The target was a DUF4754 domain-containing protein from Enterobacterales.

Target sequence: MSTLFIEAFNALLQRYHFAVSGGFTREEQARFTLQKGLESAVVVAYSCEDTDSAVELQKHVKELIDGNAIPQPI

Starting nanobody, numbered sequentially rather than by an antibody scheme: QWQLVESGGGLVQAGGSLRLSCTASGFTVSINPMGWYRQTAGNEREWVAFIFPGGGTNYADSVKGRFTISRDNAKNTVYLQMNSLKPEDTAVYYCAAELFYEGGGGIRFEEYWGQGTPVTVSS

Predicted starting complex, target first:
Amino acid sequence: MSTLFIEAFNALLQRYHFAVSGGFTREEQARFTLQKGLESAVVVAYSCEDTDSAVELQKHVKELIDGNAIPQPI
Amino acid sequence: QWQLVESGGGLVQAGGSLRLSCTASGFTVSINPMGWYRQTAGNEREWVAFIFPGGGTNYADSVKGRFTISRDNAKNTVYLQMNSLKPEDTAVYYCAAELFYEGGGGIRFEEYWGQGTPVTVSS
């Protein structure tokens, strides 16, 4: 992934963990928020014609939709 | 109901050429990112070429200069022209569409695949 999308990905994960570990929201809600943030990043990556970033982010979105583990930061 | 149908795969000698076609129904190819992936046995699918709504294209390093992605908007079809084929290009080739639409409190992103068309490049 390009640096811009690595930073966005890690920031979204940071926000997820902050919300859950701090008790500010239910994990299901934080997961949905993370999914929506990542979906927006995928759209931006395709608009930038950054295929590698778009494809990698899209895999993470699919894992979240399928109910799989939260990805690790890069 | 969205569908992608690939065609044009087959057996070809190394150094040969092949053109794959992918016809979409239920959505418009010109306004969505469209791409080709390939998959060899025991490996994940890998992207090989993409064409974007503005007409821009990207290629994986392994196929640059040999493969050309194009589209015919009137036929709602995307093509992959594969030249100078090598045995390592042997794979099942999949067409993919990357659809974005709004619903239910934001942007929804969905990926649609064809059934795949096998390509074998013999020595």
């Amino acid at each position: 992934m390009s640096t811009l999308f690595i930073e966005a990905f890690n920031a979204l994960l940071q926000r997820y963990h902050f919300a859950v570990s701090g008790g500010f929201t239910r994990e299901e809600q934080a997961r949905f928020t993370l999914q929506k943030g990542l979906e927006s990043a995928v759209v931006v990556a395709y608009s930038c014609e950054d295929t590698d970033s778009a494809v990698e982010l899209q895999k993470h979105v699919k894992e979240l939709i399928d109910g799989n583990a939260i990805p690790q930061p890069i | 109901q969205w569908q992608l149908v690939e065609s044009g795969g087959g057996l070809v000698q190394a150094g040969g050429s092949l053109r794959l076609s992918c016809t979409a129904s239920g959505f418009t190819v010109s306004i969505n990112p469209m791409g080709w992936y390939r998959q060899t046995a025991g490996n994940e699918r890998e992207w090989v070429a993409f064409i974007f709504p503005g007409g821009g294209t990207n290629y994986a390093d392994s196929v640059k200069g040999r493969f050309t992605i194009s589209r015919d908007n009137a036929k709602n079809t995307v093509y992959l022209q594969m030249n100078s084929l090598k045995p390592e290009d042997t794979a099942v080739y999949y067409c993919a569409a990357e659809l974005f639409y709004e619903g239910g409190g934001g942007i929804r992103f969905e990926e649609y695949w064809g059934q795949g068309t096998p390509v074998t490049v013999s020595s």

Every structure and every verdict on binding here came from computation, not from experiment.

Round 1 mutated Phe100 to Ala in the nanobody's CDR3. The binder bearing this mutation was predicted to engage the target less tightly than the parent sequence. The phenyl ring had rested on Val43 and Tyr46, along one face of a target helix, and without it the binder could not be placed with confidence. A methyl group was probably too small to cover that hydrophobic patch.

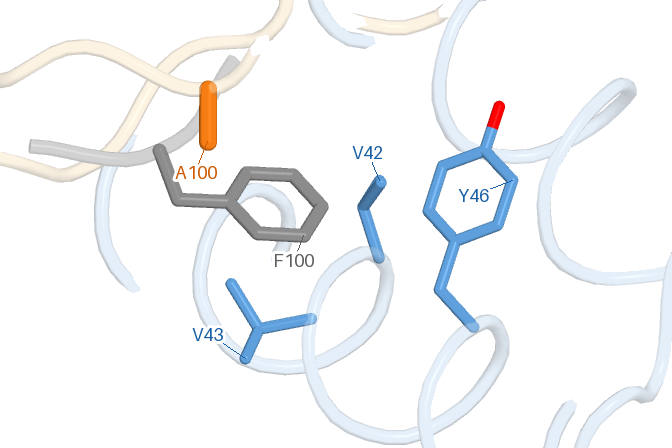
Phe100 to Ala, with the old side chain in gray, the new one in orange, and target residues Val42, Val43 and Tyr46 in blue. Only one of the repeated predictions is pictured each time, with dashes for its possible hydrogen bonds; a bond that most other predictions lack is treated as absent in the text.

Round 2 combined Pro33 to Ile in CDR1 with Phe50 to Ile in CDR2. The variant was computed to be a worse binder than the parent sequence. Both original residues had touched target Tyr46, with Phe50 also reaching target Thr51. No reliable binding mode emerged. Branched chains may have fitted around the tyrosine less well than the two rings, though either mutation could have been responsible.

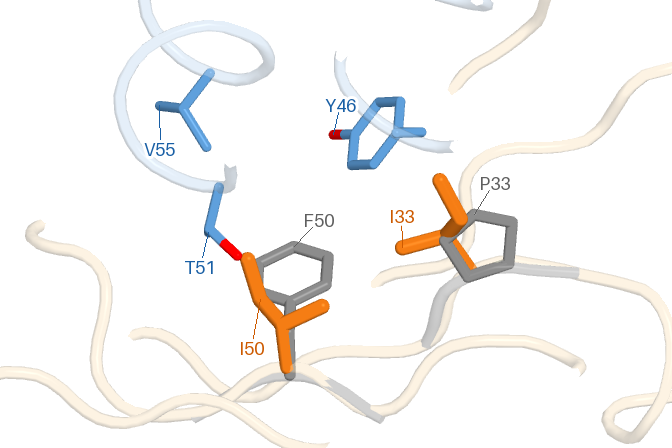
Pro33 to Ile and Phe50 to Ile, overlaid on the parent's pose beside target Tyr46, Thr51 and Val55.

Round 3 paired Asn58 to Leu in CDR2 with Phe100 to Leu. Checked in silico, it looked like a downgrade. Asn58 had hydrogen-bonded to the target's Thr51 and Glu49 backbone, which a leucine side chain cannot do, and position 100 gave up its ring against target Val43 and Tyr46. The modelled complex was too uncertain to show new contacts.

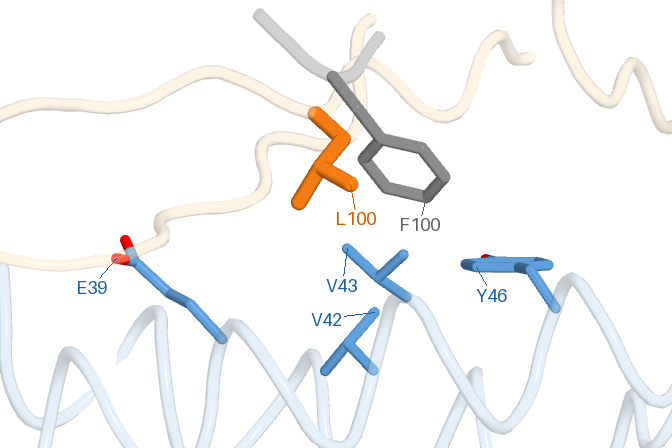
Phe100 to Leu, overlaid on the parent's pose near target Glu39, Val42, Val43 and Tyr46.

Round 4 changed Glu98 to Gln in CDR3. This binder was predicted to engage the target more tightly than the parent sequence. The glutamate had simply leaned on target Tyr46, whereas glutamine kept that contact and hydrogen-bonded to both Tyr46 and Gln58 of the target. A neutral amide can donate hydrogen bonds and was probably cheaper to bury than a carboxylate. The mutation was carried forward.

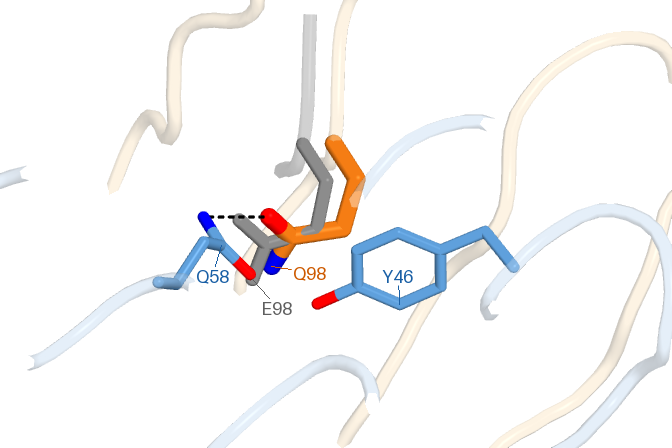
Glu98 to Gln beside target Tyr46 and Gln58.

Round 5 made two CDR3 mutations, Gln98 to Ile and Gly106 to Phe. The variant was a better predicted binder than the parent sequence and replaced it. Ile98 lost the amide's hydrogen bonds but stayed against target Tyr46. Phe106 lay against target Lys36, where glycine had made no lasting contact, and the binder's Phe109 picked up target Glu39 and Val61. The added nonpolar contact seemed to outweigh the lost bonds, although neither mutation could be credited alone.

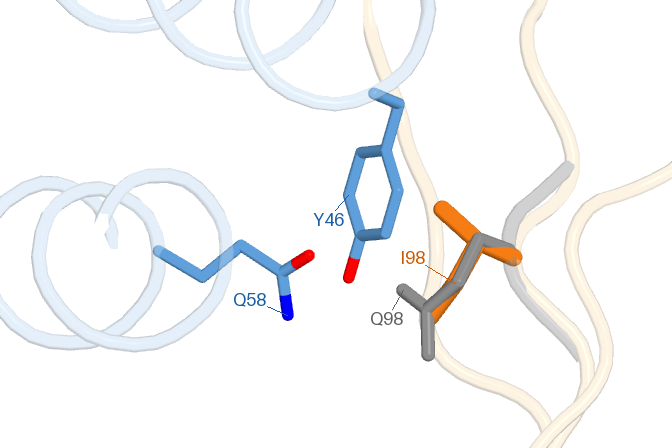
Gln98 to Ile beside target Tyr46 and Gln58.

Round 6 brought together Pro33 to Ala, Phe52 to Leu and Phe109 to Tyr, one in each CDR. In silico, this looked like a large downgrade. Pro33 had met target Tyr46, Phe52 had covered Glu49 in a target loop, and Phe109 had sat among target Glu39, Val42, Gln58 and Val61. With three changes and no trustworthy placement, the loss could not be assigned to any one of them.

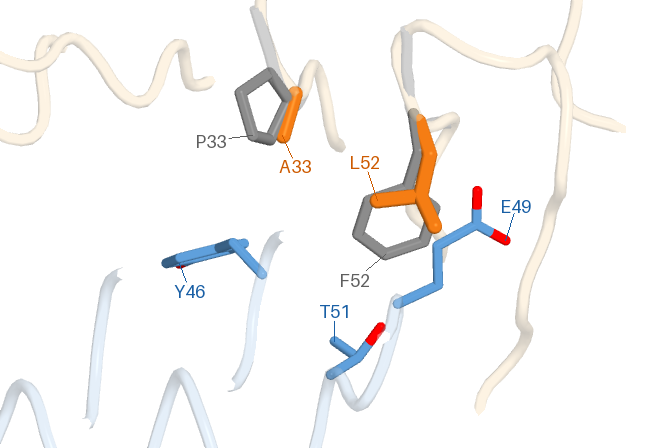
Phe52 to Leu and Pro33 to Ala, overlaid on the parent's pose near target Tyr46, Glu49 and Thr51.

Round 7 paired Gly54 to Ser in CDR2 with Phe109 to Tyr. The binder bearing both was expected to hold the target more tightly than the parent sequence, and both were kept. Ser54 gave a previously idle position a hydrogen bond to target Glu49. Tyr109 stayed against target Glu39, Val42 and Gln58 but no longer reached Val61. Tyrosine was thus at least tolerated, which pointed to position 33 or 52 as the trouble in round 6.

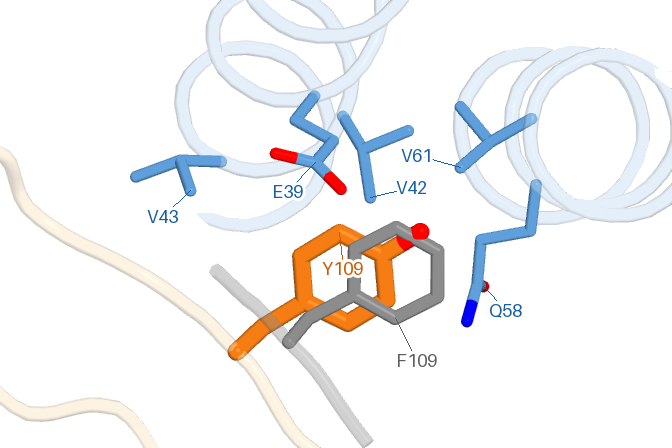
Phe109 to Tyr among target Glu39, Val42, Val43, Gln58 and Val61.

Round 8 introduced Phe100 to Asn and Tyr109 to Asp. The variant was modelled as a far worse binder than the parent sequence. Neither small polar residue held on to the surface that the rings had covered, including target Val42, Val43 and Tyr46. The binder shifted, so that its Phe106 left target Lys36, its Ile107 left target Val43, and its Glu111 lost a hydrogen bond to target Gln58. One or both rings had apparently anchored much of CDR3.

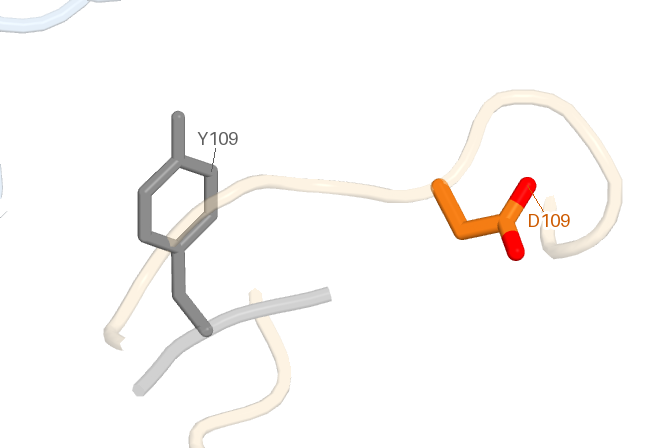
Tyr109 to Asp, with the parent binder overlaid on the new pose and no target residue near enough to draw.

Round 9 tried Asn58 to His with Tyr109 to Gln. On computation this looked like a steep downgrade, and it yielded no dependable complex. Histidine may have been unable to reproduce the asparagine's hydrogen bonds to target Glu49 and Thr51, while glutamine lacked the broad ring that had lain against target Glu39, Val42 and Gln58. The two effects could not be separated.

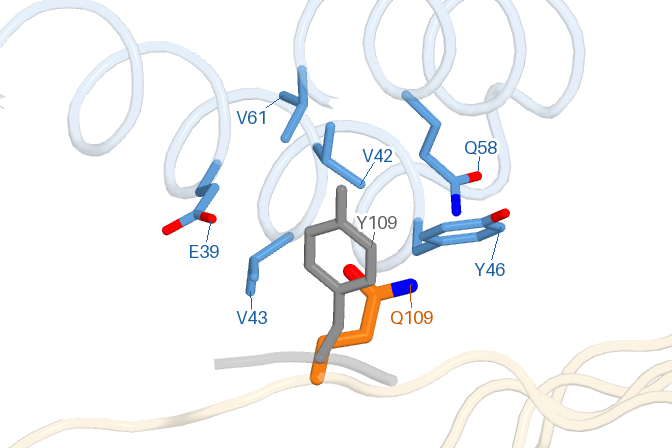
Tyr109 to Gln, overlaid on the parent's pose among target residues including Glu39, Val42, Tyr46 and Gln58.

Round 10 mutated Phe52 to Pro and Tyr109 to Pro. This binder was predicted to engage the target far less tightly than the parent sequence. The mutations removed one ring from target Glu49 and another from the site around target Val42, and the binder's position became uncertain. Proline also restricts the backbone and removes its amide hydrogen, so either loop may have been distorted.

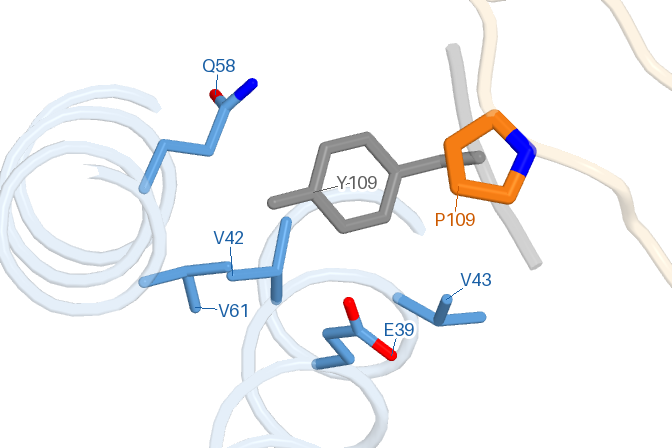
Tyr109 to Pro, overlaid on the parent's pose near target Glu39, Val42, Val43, Gln58 and Val61.

Round 11 combined Asn58 to Gly with Ile98 to Leu. The variant was a far worse predicted binder than the parent sequence, with no convincing fit to the target. Glycine had no side chain to bond with target Glu49 and Thr51. That seemed the likelier cause, but leucine branches differently from isoleucine and might also have sat poorly against target Tyr46.

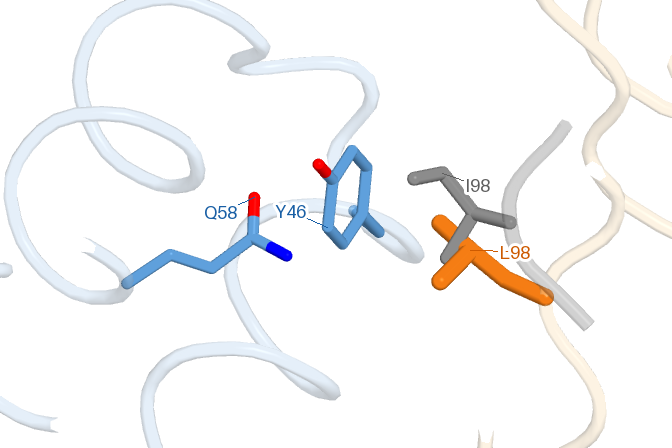
Ile98 to Leu beside target Tyr46 and Gln58.

Round 12 changed only Phe52 to Glu. Checked in silico, it looked like a major downgrade. The ring had lain along target Glu49, and without it the binder found no well-defined position. Glutamate took away a flat nonpolar surface and would have put one negative charge beside another, and both effects plausibly contributed.

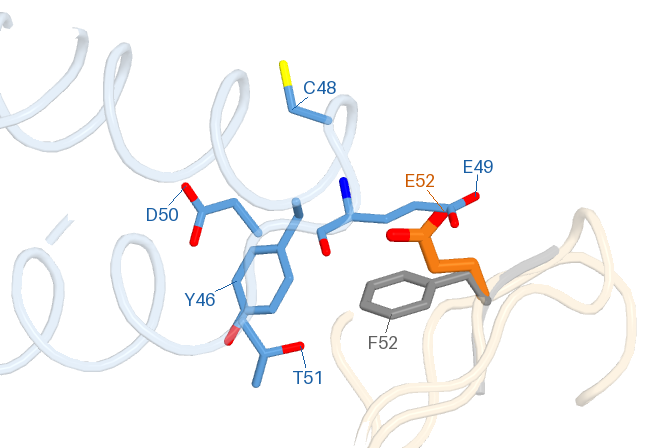
Phe52 to Glu, overlaid on the parent's pose near target Tyr46, Cys48, Glu49, Asp50 and Thr51.

Round 13 introduced Leu99 to Arg and Ile107 to Pro in CDR3. The binder bearing them was computed to engage the target more tightly than the parent sequence, and became the new parent. Position 99 made no steady target contact before or after, and proline touched target Val43 as isoleucine had. The binder's Phe106 did gain a contact with target Glu39, but the contacts did not clearly explain the improvement.

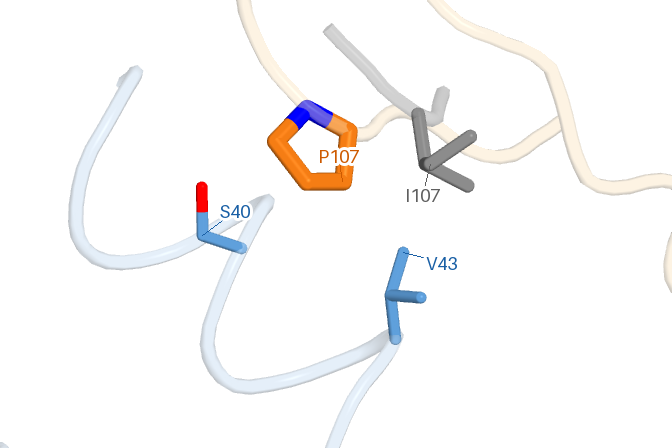
Ile107 to Pro beside target Ser40 and Val43.

Round 14 paired Asn58 to Val with Tyr109 to Asn. The variant was predicted to be a much worse binder than the parent sequence and could not be positioned reliably. Valine offered no side-chain hydrogen bonds to target Glu49 or Thr51, and asparagine was probably too short and polar to fill the tyrosine's place among target Glu39, Val42 and Gln58.

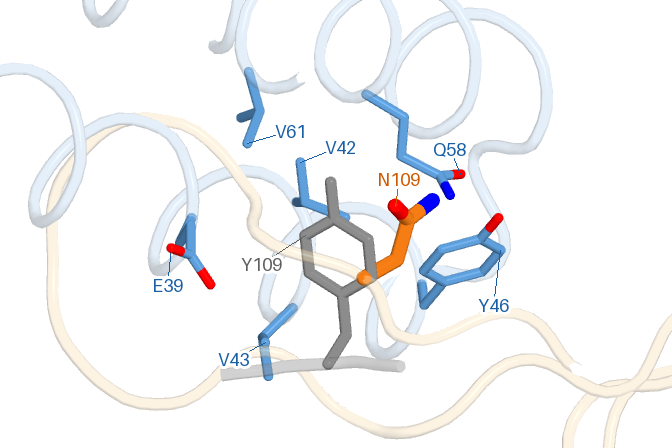
Tyr109 to Asn, overlaid on the parent's pose among target residues including Glu39, Val42, Tyr46 and Gln58.

Round 15 made two CDR2 mutations, Phe52 to Lys and Gly56 to Phe. In the modelling, this looked like a large downgrade, with no settled binding mode. Lysine might have complemented target Glu49 in charge, but it replaced the ring that had covered that residue. Gly56 had only grazed the same glutamate, so a phenyl group there may also have crowded the loop. Every variant lacking Phe52 had fared badly, suggesting that the ring itself mattered.

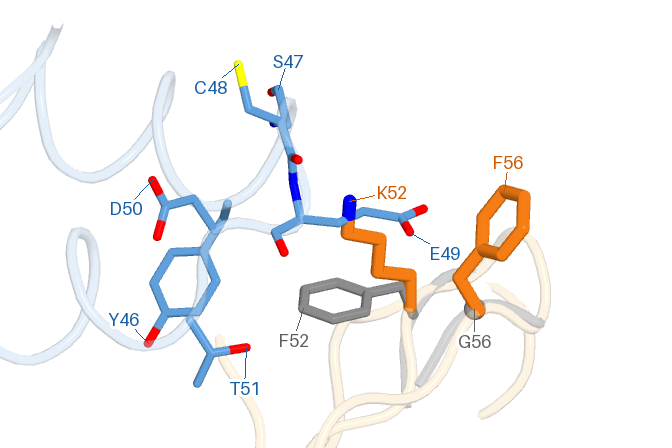
Phe52 to Lys and Gly56 to Phe, overlaid on the parent's pose along target Tyr46 through Thr51.

Round 16 changed Phe100 to Ile, Pro107 to Ile and Arg108 to Ser. This binder was predicted to engage the target more tightly than the parent sequence, and all three mutations were kept. Ile100 held target Val43 but let go of Tyr46. Ile107 lay against target Ser40 as well as Val43, and its backbone hydrogen-bonded to that serine. Ser108 exchanged the arginine's salt bridge with target Glu39 for a hydrogen bond and close contact, while the binder's Phe106 traded target Glu39 for Phe32. The loop seemed to fit the helix more closely, though no single mutation could claim the gain.

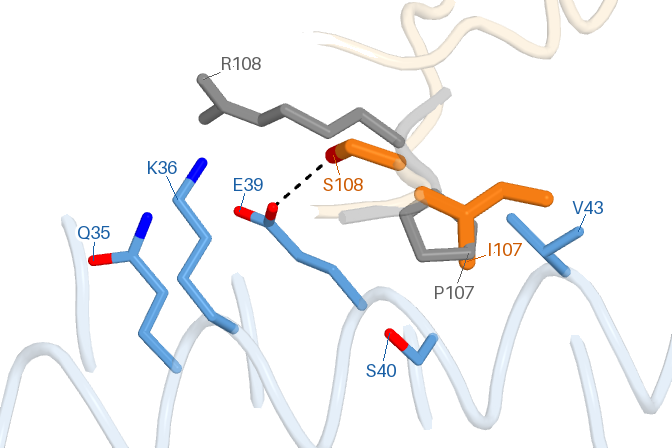
Pro107 to Ile and Arg108 to Ser beside target Gln35, Lys36, Glu39, Ser40 and Val43.

Round 17 tried Ile107 to Ala with Ser108 to Arg. The variant was computed to be a worse binder than the parent sequence. Ala107 still touched target Val43 but lost both interactions with target Ser40. Arg108 sat near the like charge of target Lys36 instead of bonding to Glu39. The binder's Phe106 came away from target Phe32 and Lys36, and a new contact between its Tyr109 and target Val43 apparently did not compensate.

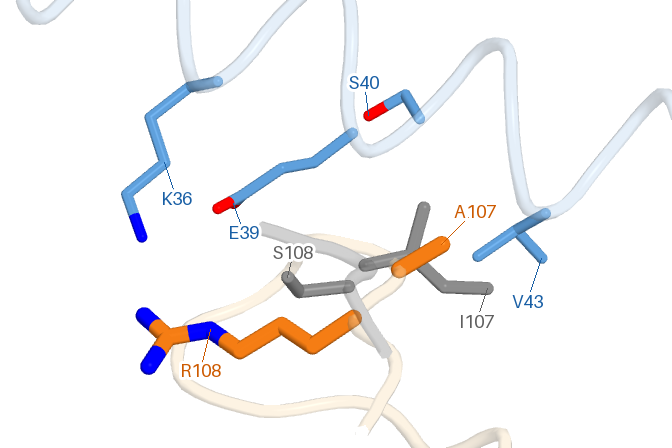
Ile107 to Ala and Ser108 to Arg beside target Lys36, Glu39, Ser40 and Val43.

Round 18 combined Ile100 to Phe with Ile107 to Leu. Checked in silico, it looked like a wash, and the parent sequence stayed. Phe100 reached target Tyr46 as well as Val43. Leu107 remained on target Val43 and hydrogen-bonded through its backbone to target Ser40, now including that residue's main chain, but the binder's Phe106 lost target Phe32. Gains and losses may have cancelled, or both positions may simply have accepted either large hydrophobic residue.

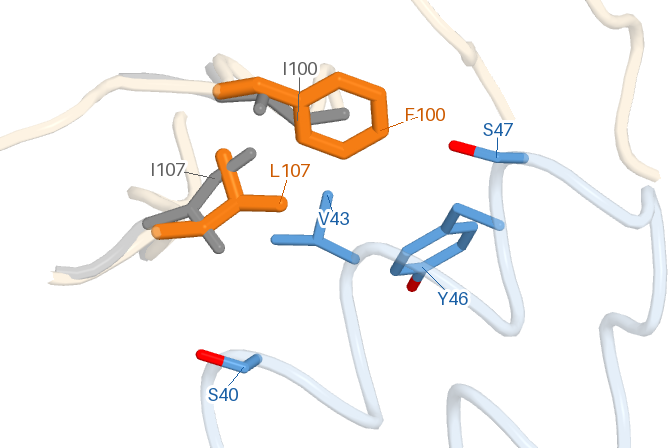
Ile100 to Phe and Ile107 to Leu beside target Ser40, Val43, Tyr46 and Ser47.

Round 19 paired Gly56 to Arg with Tyr109 to Asp. The binder bearing them was predicted to engage the target far less tightly than the parent sequence. Arg56 formed a salt bridge with target Glu49, which glycine had scarcely reached, but Asp109 lost the ring's contacts with target Glu39, Val42 and Gln58. The binder's Phe106 also left target Phe32, and its Ile107 and Ser108 lost their hydrogen bonds to target Ser40 and Glu39. As in round 8, a short acid in place of the ring probably unseated the neighbouring stretch of CDR3.

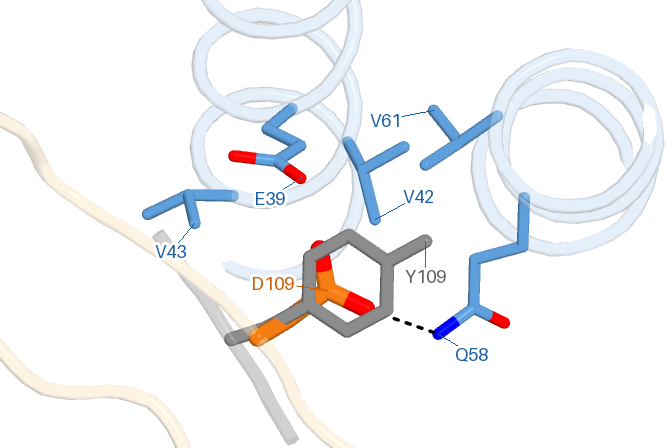
Tyr109 to Asp with target Glu39, Val42, Val43, Gln58 and Val61.

The best design overall came from round 16 and was predicted to bind far better than the starting nanobody, through a confidently modelled interface. Its net mutations were Gly54 to Ser, Glu98 to Ile, Leu99 to Arg, Phe100 to Ile, Gly106 to Phe, Arg108 to Ser and Phe109 to Tyr.

Final sequence: QWQLVESGGGLVQAGGSLRLSCTASGFTVSINPMGWYRQTAGNEREWVAFIFPSGGTNYADSVKGRFTISRDNAKNTVYLQMNSLKPEDTAVYYCAAIRIYEGGGFISYEEYWGQGTPVTVSS

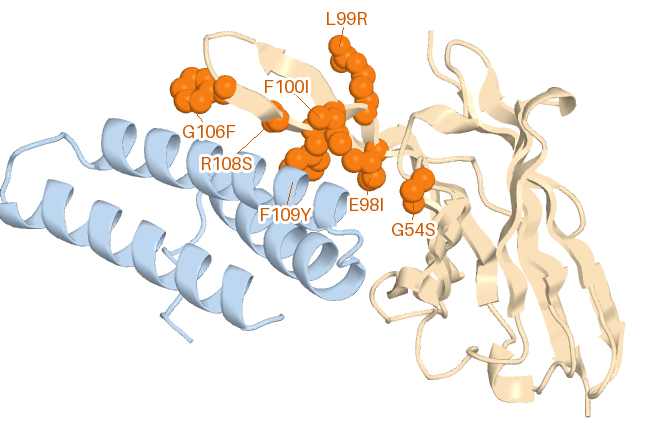
The whole final complex, with the target in pale blue, the binder in pale orange and side chains that differ from the start as orange spheres.

Against the target's helical surface, the predictions favored a largely hydrophobic CDR3. That meant an aromatic residue at binder position 109 against target Glu39, Val42 and Gln58, and Phe or Ile at 100 over target Val43. At 98, beside target Tyr46, neutral Gln improved on Glu, and Ile did better again when accompanied by Phe106, which ultimately reached target Phe32 and Lys36. The best loop also had a sizeable aliphatic residue at 107, with its backbone bonded to target Ser40, and a small polar Ser108 facing target Glu39.

Around the target's Glu49 loop, the predictions favored keeping the binder's Phe52 ring and Asn58 amide, with Ser54 adding a hydrogen bond, and keeping Pro33 and Phe50 against target Tyr46. Of these, only Phe52 was mutated alone. The binder's framework Trp47 lay on target Thr51, Asp52 and Val55, its Glu44 formed a salt bridge with target Lys59, and its Glu111 bonded to target Gln58, but none of the three was varied. The predictions argued against alanine at 100 and an acid at 52 and, on the less direct evidence of combined mutations, against any other loss of the ring at 52, any replacement of Asn58, and nonaromatic polar residues or proline at 109.